Biochemist: The target is a bacterial Rieske domain-containing protein, possibly just one domain of it: MAKFLAVCQLDTFASGTMRNIQIGKKKIVVIRQGDELYALEDRCSHENYPLSDGFLEDGKIACAMHGAEFDLKTGEALALPAYENVKTYIVRMNDGMVEVQVD

The starting design is a nanobody: DVQLVESGGGLVQPGGSLRLSCAASGFTFEENNVGWFRQAPGKEREFIGSIIADFPIPFYAVSEKGRFTISRDNSKNTLYLQMNSLRPEDTAVYYCAARIQINGEYLNYWGQGTLVTVSS

Backbone model:
Amino acid sequence: MAKFLAVCQLDTFASGTMRNIQIGKKKIVVIRQGDELYALEDRCSHENYPLSDGFLEDGKIACAMHGAEFDLKTGEALALPAYENVKTYIVRMNDGMVEVQVD
Amino acid sequence: DVQLVESGGGLVQPGGSLRLSCAASGFTFEENNVGWFRQAPGKEREFIGSIIADFPIPFYAVSEKGRFTISRDNSKNTLYLQMNSLRPEDTAVYYCAARIQINGEYLNYWGQGTLVTVSS
């Protein structure tokens, strides 16, 4: 059965920012842009470098090591050198709480 | 207030050199991740390279062929991009970027850019 875990209160999570979290062995970066929330594996698929160290652009994030880019919504690799997508997680707002689905 | 201000762009002949500067205020470069991007006319913004906090060696885009060197001067809170052997394909607006960590959140800032034109 799918389970959501609380991350933070929405009113503490400014638009245009990101937070990394760890749930068990999973490292996840949660990103807010406007009214949208995204959650991605906190790992650049090219170099295993934390994606949360990267540079956030509108709708995408660039890895700090070699500039691999990923779509925030789909995790799709958008620019070389990355070939592999990164995993995404379901994230929601529930009664003012930001929550991420765990398996 | 966090600000990033690029300077040093201009018109340069093919084969020439330029040094771009990015002056930061409101945070220290040494403790944060910083980098250079560029956007050529009609193209998407492209990563050039970065310096990660507390790591002494810059990282460069895989496509970079050694003509550009990134450095920083922490005493001046300034990031540099030395560009040598410039080609017309290097014509672009060059942007400084920073990712800053404040109270467990990561914030991204971009400069307004400085134009480099490589033409005879």

How does it sit?

Structural biologist: All structures and binding changes here are computed by a model that judges predicted interfaces, not measured. Numbering runs sequentially along each chain, without an antibody scheme.

The binder's F37, S50, A97, R99 and N108 surround target F55. In CDR3, E105 and R99 form salt bridges with target R19 and D53, while Y106 pairs backbones with target M18. The framework contributes too, with E44 pairing with target K60.

Biochemist: Trial 1 is S50→G + E105→G. What happens?

Structural biologist: Binder S50 touches target F55 and hydrogen-bonds to the A64 backbone, while E105 pairs with target R19. The variant is predicted to bind far worse, with no reliable pose. Glycine probably forfeits both interactions, though their costs can't be separated.

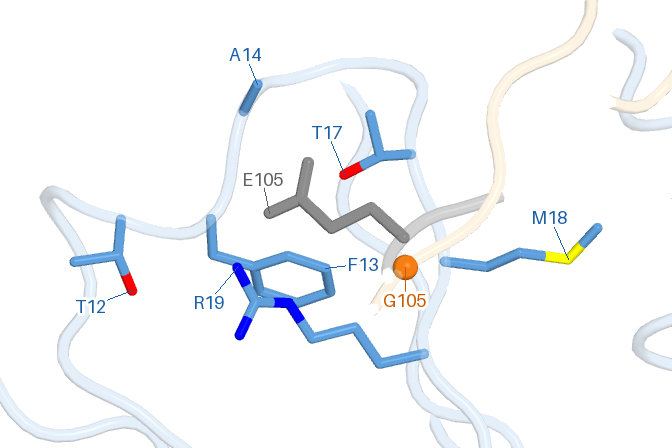
E105→G near target R19, with the old side chain gray, the new residue orange and target residues blue. Throughout, dashed lines are the polar contacts of just the one model drawn; the text follows the consensus of the predictions, so the two can differ.

Biochemist: And trial 2, N33→M + I52→W?

Structural biologist: N33 hydrogen-bonds to the backbone of target D53, and I52 rests against target Y49 and A64. By the model, this variant is much less likely to bind, and its placement is uncertain. The lost amide or tryptophan's bulk could be responsible.

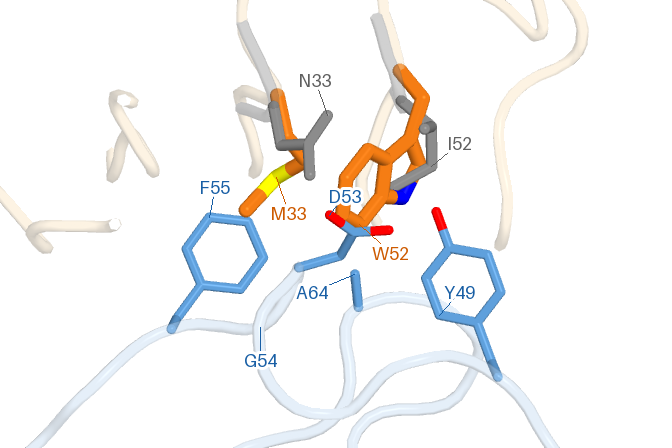
N33→M + I52→W, overlaid on the earlier pose, near target Y49, D53 and A64.

Biochemist: What about R99→L + L107→N in trial 3?

Structural biologist: Besides its salt bridge, R99 touches target M18 and F55 and bonds to the S52 backbone. L107 lies against target T17. The pair is predicted to be harmful. L99 retains only packing against target D53, and N107 just grazes T17. Losing arginine's polar interactions is a plausible cause.

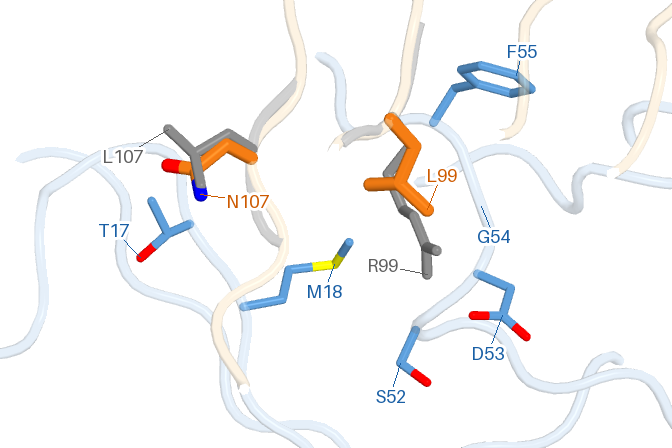
R99→L + L107→N beside target T17, S52, D53 and F55.

Biochemist: Trial 4 makes F59→Y + N108→L.

Structural biologist: F59 contacts target M65, while N108 touches target F55 and L56 and bonds to the L56 backbone. Predicted binding is far worse, and no convincing pose emerges. Leucine's side chain cannot hydrogen-bond, but tyrosine's added hydroxyl might also interfere.

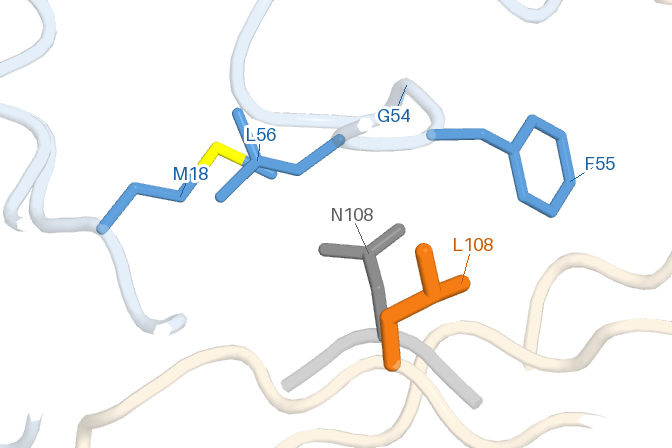
N108→L beside target F55 and L56.

Biochemist: What does G35→H do in trial 5?

Structural biologist: G35, in CDR1, only brushes target F55. Histidine is predicted to be very harmful, leaving no dependable pose. There is probably too little room for a ring.

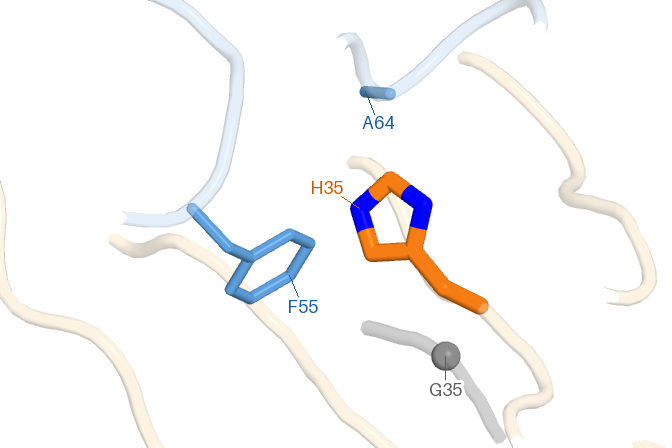
G35→H near target F55 and A64.

Biochemist: And A97→L in trial 6?

Structural biologist: A97 sits against target F55. The variant is predicted to bind worse. Leucine still meets F55, and binder N33 and F47 now reach it too, but F37 loses target A62 and F47 loses target M65. The added bulk seems to shift the framework's packing.

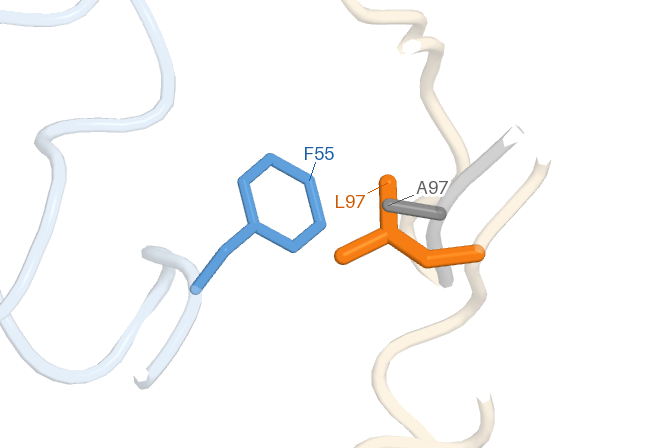
A97→L beside target F55.

Biochemist: Trial 7 is S50→R.

Structural biologist: That replaces the CDR2 serine between target F55 and the A64 backbone. The model makes binding much less likely and cannot place the binder confidently. Arginine is probably too long for that space.

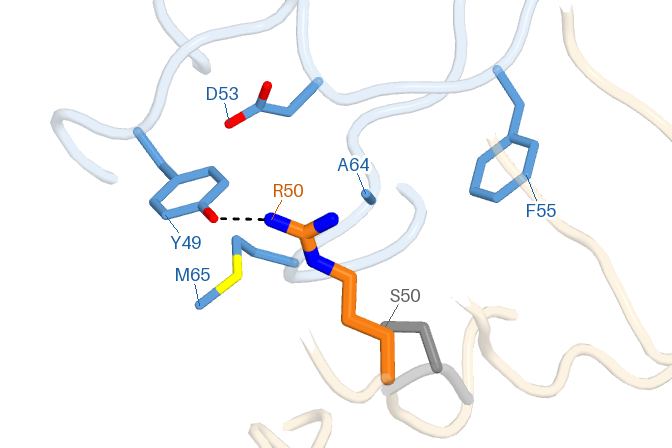
S50→R among target Y49, D53, F55 and A64.

Biochemist: How does trial 8, N108→T, fare?

Structural biologist: N108 contacts target F55 and L56, bonding to the latter's backbone. With threonine the nanobody is predicted to bind better, and it replaces the start as the working design. T108 keeps those interactions, while binder R99 and Y106 lose contact with target M18 and N20, respectively. The contacts don't explain the gain; perhaps the branched side chain holds the bonding geometry more firmly.

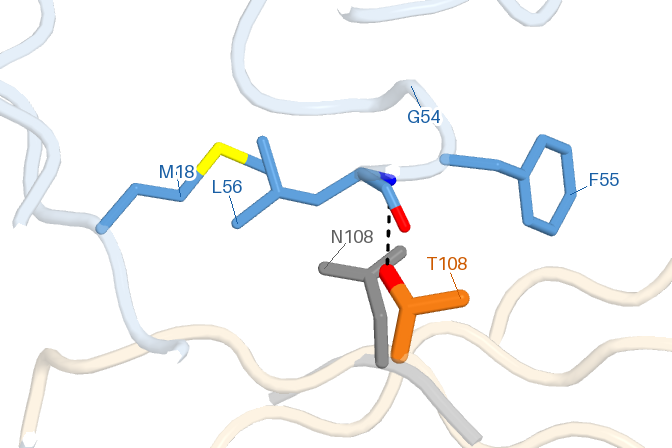
N108→T beside target G54, F55 and L56.

Biochemist: Trial 9 applies S50→I + R99→V to that design.

Structural biologist: Both old residues touch target F55 and bond to the target's backbone, and R99 also pairs with D53. The combination is predicted to be very harmful, with no trustworthy pose. Two hydrophobic side chains presumably cannot replace those polar links.

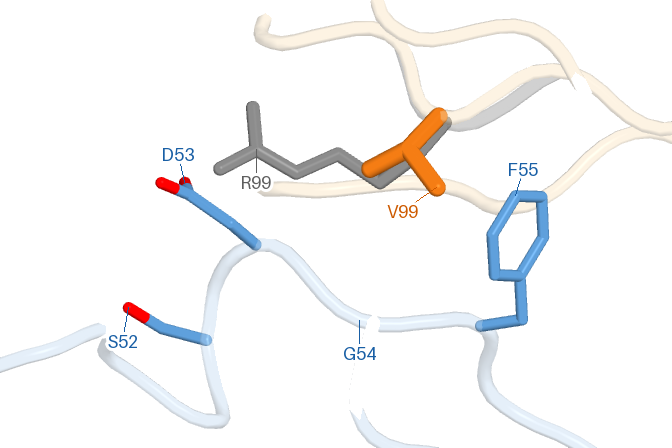
R99→V near target S52, D53 and F55.

Biochemist: What of trial 10, R99→N + T108→W?

Structural biologist: R99 engages target S52, D53 and F55, and T108 engages F55 and L56. Binding is far less likely, by the model, and the pose is unresolved. Asparagine lacks the charge, and tryptophan may crowd the target's strand.

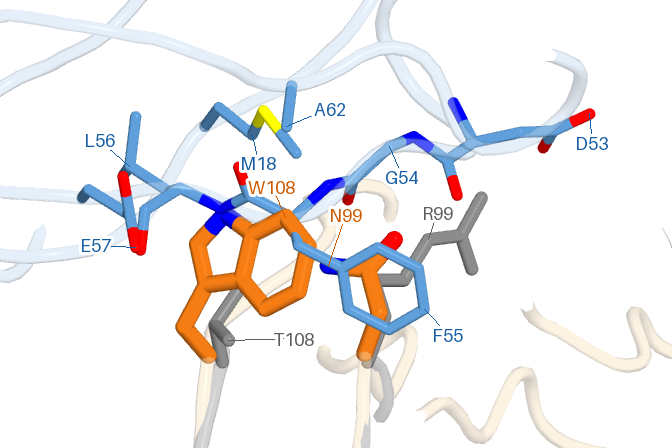
R99→N + T108→W, overlaid on the earlier pose, near target D53, F55 and L56.

Biochemist: Trial 11 makes R99→I alone.

Structural biologist: This isolates the arginine that bonds to target S52 and D53. The variant is predicted to bind worse. I99 lies along target D53, G54 and F55, and binder N33 gains a hydrogen bond to target Y49. Apparently these don't repay the lost salt bridge and backbone bond.

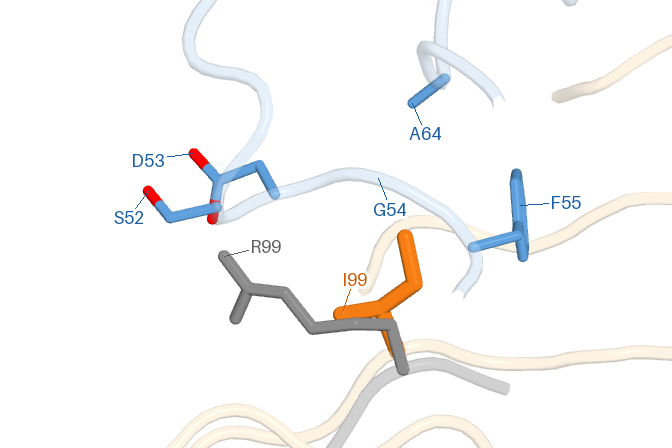
R99→I beside target S52, D53, G54 and F55.

Biochemist: And trial 12, A97→M?

Structural biologist: Alanine's methyl group meets target F55. Methionine is predicted to be very harmful, and no reliable complex appears. Together with the leucine result, this suggests room for only a small side chain.

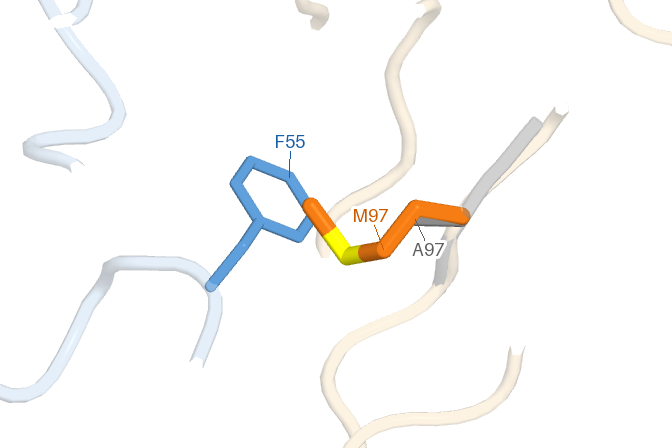
A97→M, overlaid on the earlier pose, beside target F55.

Biochemist: Trial 13 combines A98→M + T108→V.

Structural biologist: A98 scarcely reaches target F55, while T108 touches it and bonds to the L56 backbone. Predicted binding is much worse. M98 finds no stable contact. V108 keeps the packing without the hydrogen bond, and binder R99 slips off F55. Since valine resembles threonine in shape, the hydroxyl may matter, though methionine could share the blame.

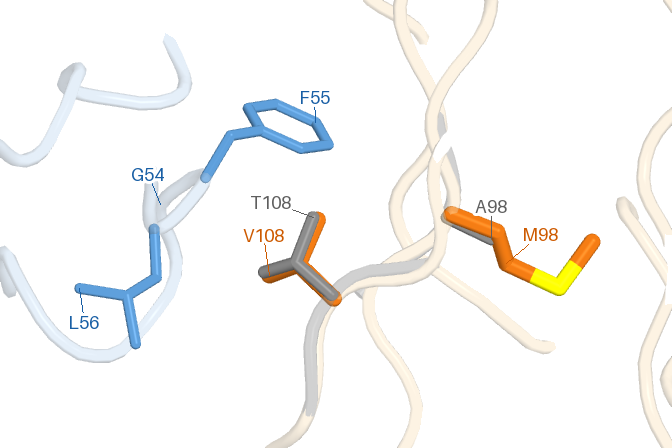
A98→M + T108→V near target G54, F55 and L56.

Biochemist: What happens with E31→D + T108→N in trial 14?

Structural biologist: E31 has no lasting target contact, and T108 holds target F55 and L56. This variant is less likely to bind, by the model. D31 also stays clear, and N108 keeps the backbone bond. Undoing trial 8 is probably enough to explain the decline.

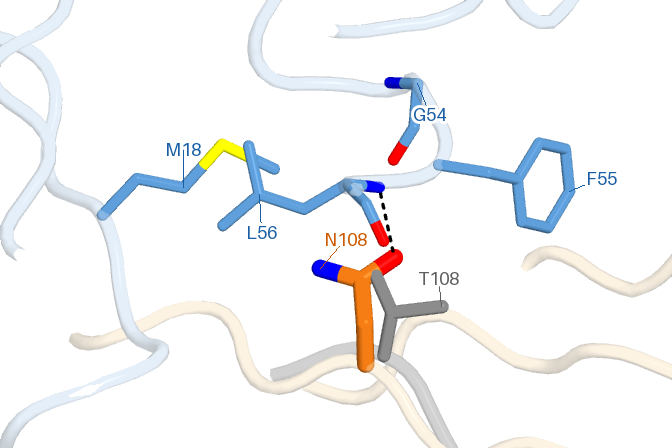
T108→N beside target M18, F55 and L56.

Biochemist: And Y106→K + T108→N, trial 15?

Structural biologist: Y106 pairs backbones with target M18 and touches S52, while T108 bonds to target L56. The pair is predicted to be harmful. K106 keeps the backbone pairing and adds a hydrogen bond to target S52 and a salt bridge to D53, but binder R99 loses its own S52 bond. Lysine may compete with arginine, or the return to N108 may account for the loss.

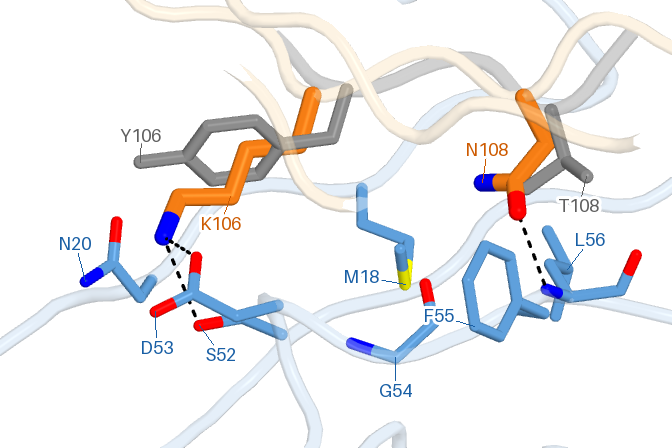
Y106→K + T108→N near target M18, S52, D53 and L56.

Biochemist: Trial 16 is S50→F + R99→Y.

Structural biologist: The old residues flank target F55, with S50 bonding to A64 and R99 to S52 and D53. The variant is predicted to bind far worse, without a credible pose. The rings probably crowd F55 while sacrificing those bonds.

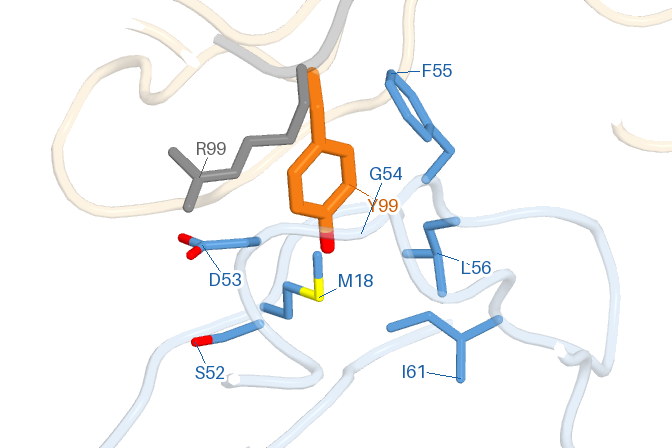
R99→Y, overlaid on the earlier pose, near target S52, D53 and F55.

Biochemist: How about trial 17, S50→I + T108→N?

Structural biologist: S50 and T108 bond to the target's backbone at A64 and L56. The model finds binding much less likely and settles on no pose. Because N108 merely restores the starting residue, which supports a pose, isoleucine is the likely culprit. Every replacement tried at position 50 fits a need for serine's small size and hydroxyl together.

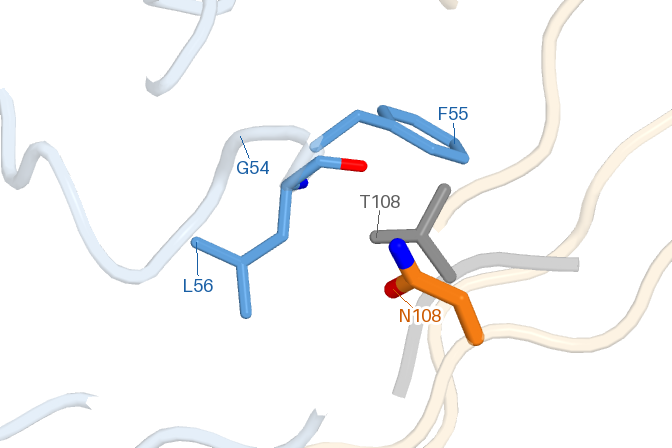
T108→N beside target G54, F55 and L56.

Biochemist: Trial 18 makes E105→D + L107→V.

Structural biologist: In the working design, E105 touches target F13 and T17 and pairs with R19, while L107 rests on T17. The substitutions are predicted to be helpful, and both are kept. D105 retains F13 and the R19 salt bridge, while V107 only skims target G16 and T17. Shorter side chains may let the loop settle more easily, but the contacts don't establish why, and neither substitution can be credited alone.

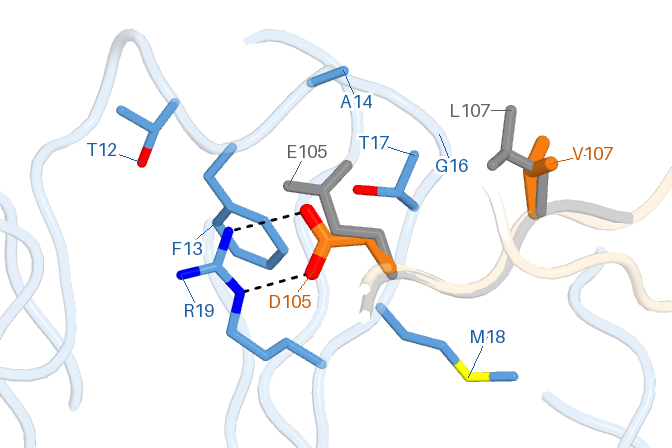
E105→D + L107→V near target F13, G16, T17 and R19.

Biochemist: Which design comes out best overall?

Structural biologist: The one carrying E105→D + L107→V + N108→T: DVQLVESGGGLVQPGGSLRLSCAASGFTFEENNVGWFRQAPGKEREFIGSIIADFPIPFYAVSEKGRFTISRDNSKNTLYLQMNSLRPEDTAVYYCAARIQINGDYVTYWGQGTLVTVSS

It is predicted to bind far better than the start, with a confidently modelled interface.

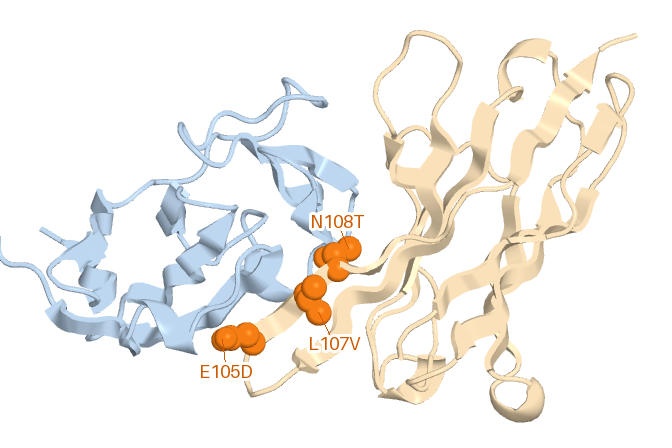
The final complex, with the target pale blue, the binder pale orange and the side chains from E105→D + L107→V + N108→T as orange spheres.

Biochemist: So what does this target want from a binder?

Structural biologist: The predictions favor a close fit around target F55, with binder F37 beside small residues at G35, S50 and A97. They also favor hydrogen bonds to the target's backbone, notably from serine at 50 to A64 and threonine at 108 to L56. Arginine suits position 99, reaching target S52, D53 and F55 at once. An acidic residue at 105 pairs with target R19, and aspartate there does best in combination with valine at 107.

Binder N33, Y106 and W110 add backbone bonds, E44 adds a salt bridge, and F47, I52 and F59 cover the patch around target A64 and M65, though none of these is tested alone.

The predictions disfavor bulk at 35, 50 and 97, and removal of the charge at 99. Hydrophobic replacements at 108 also look unfavorable, although they appear only in pairs. Extra contacts alone don't make a better predicted binder here.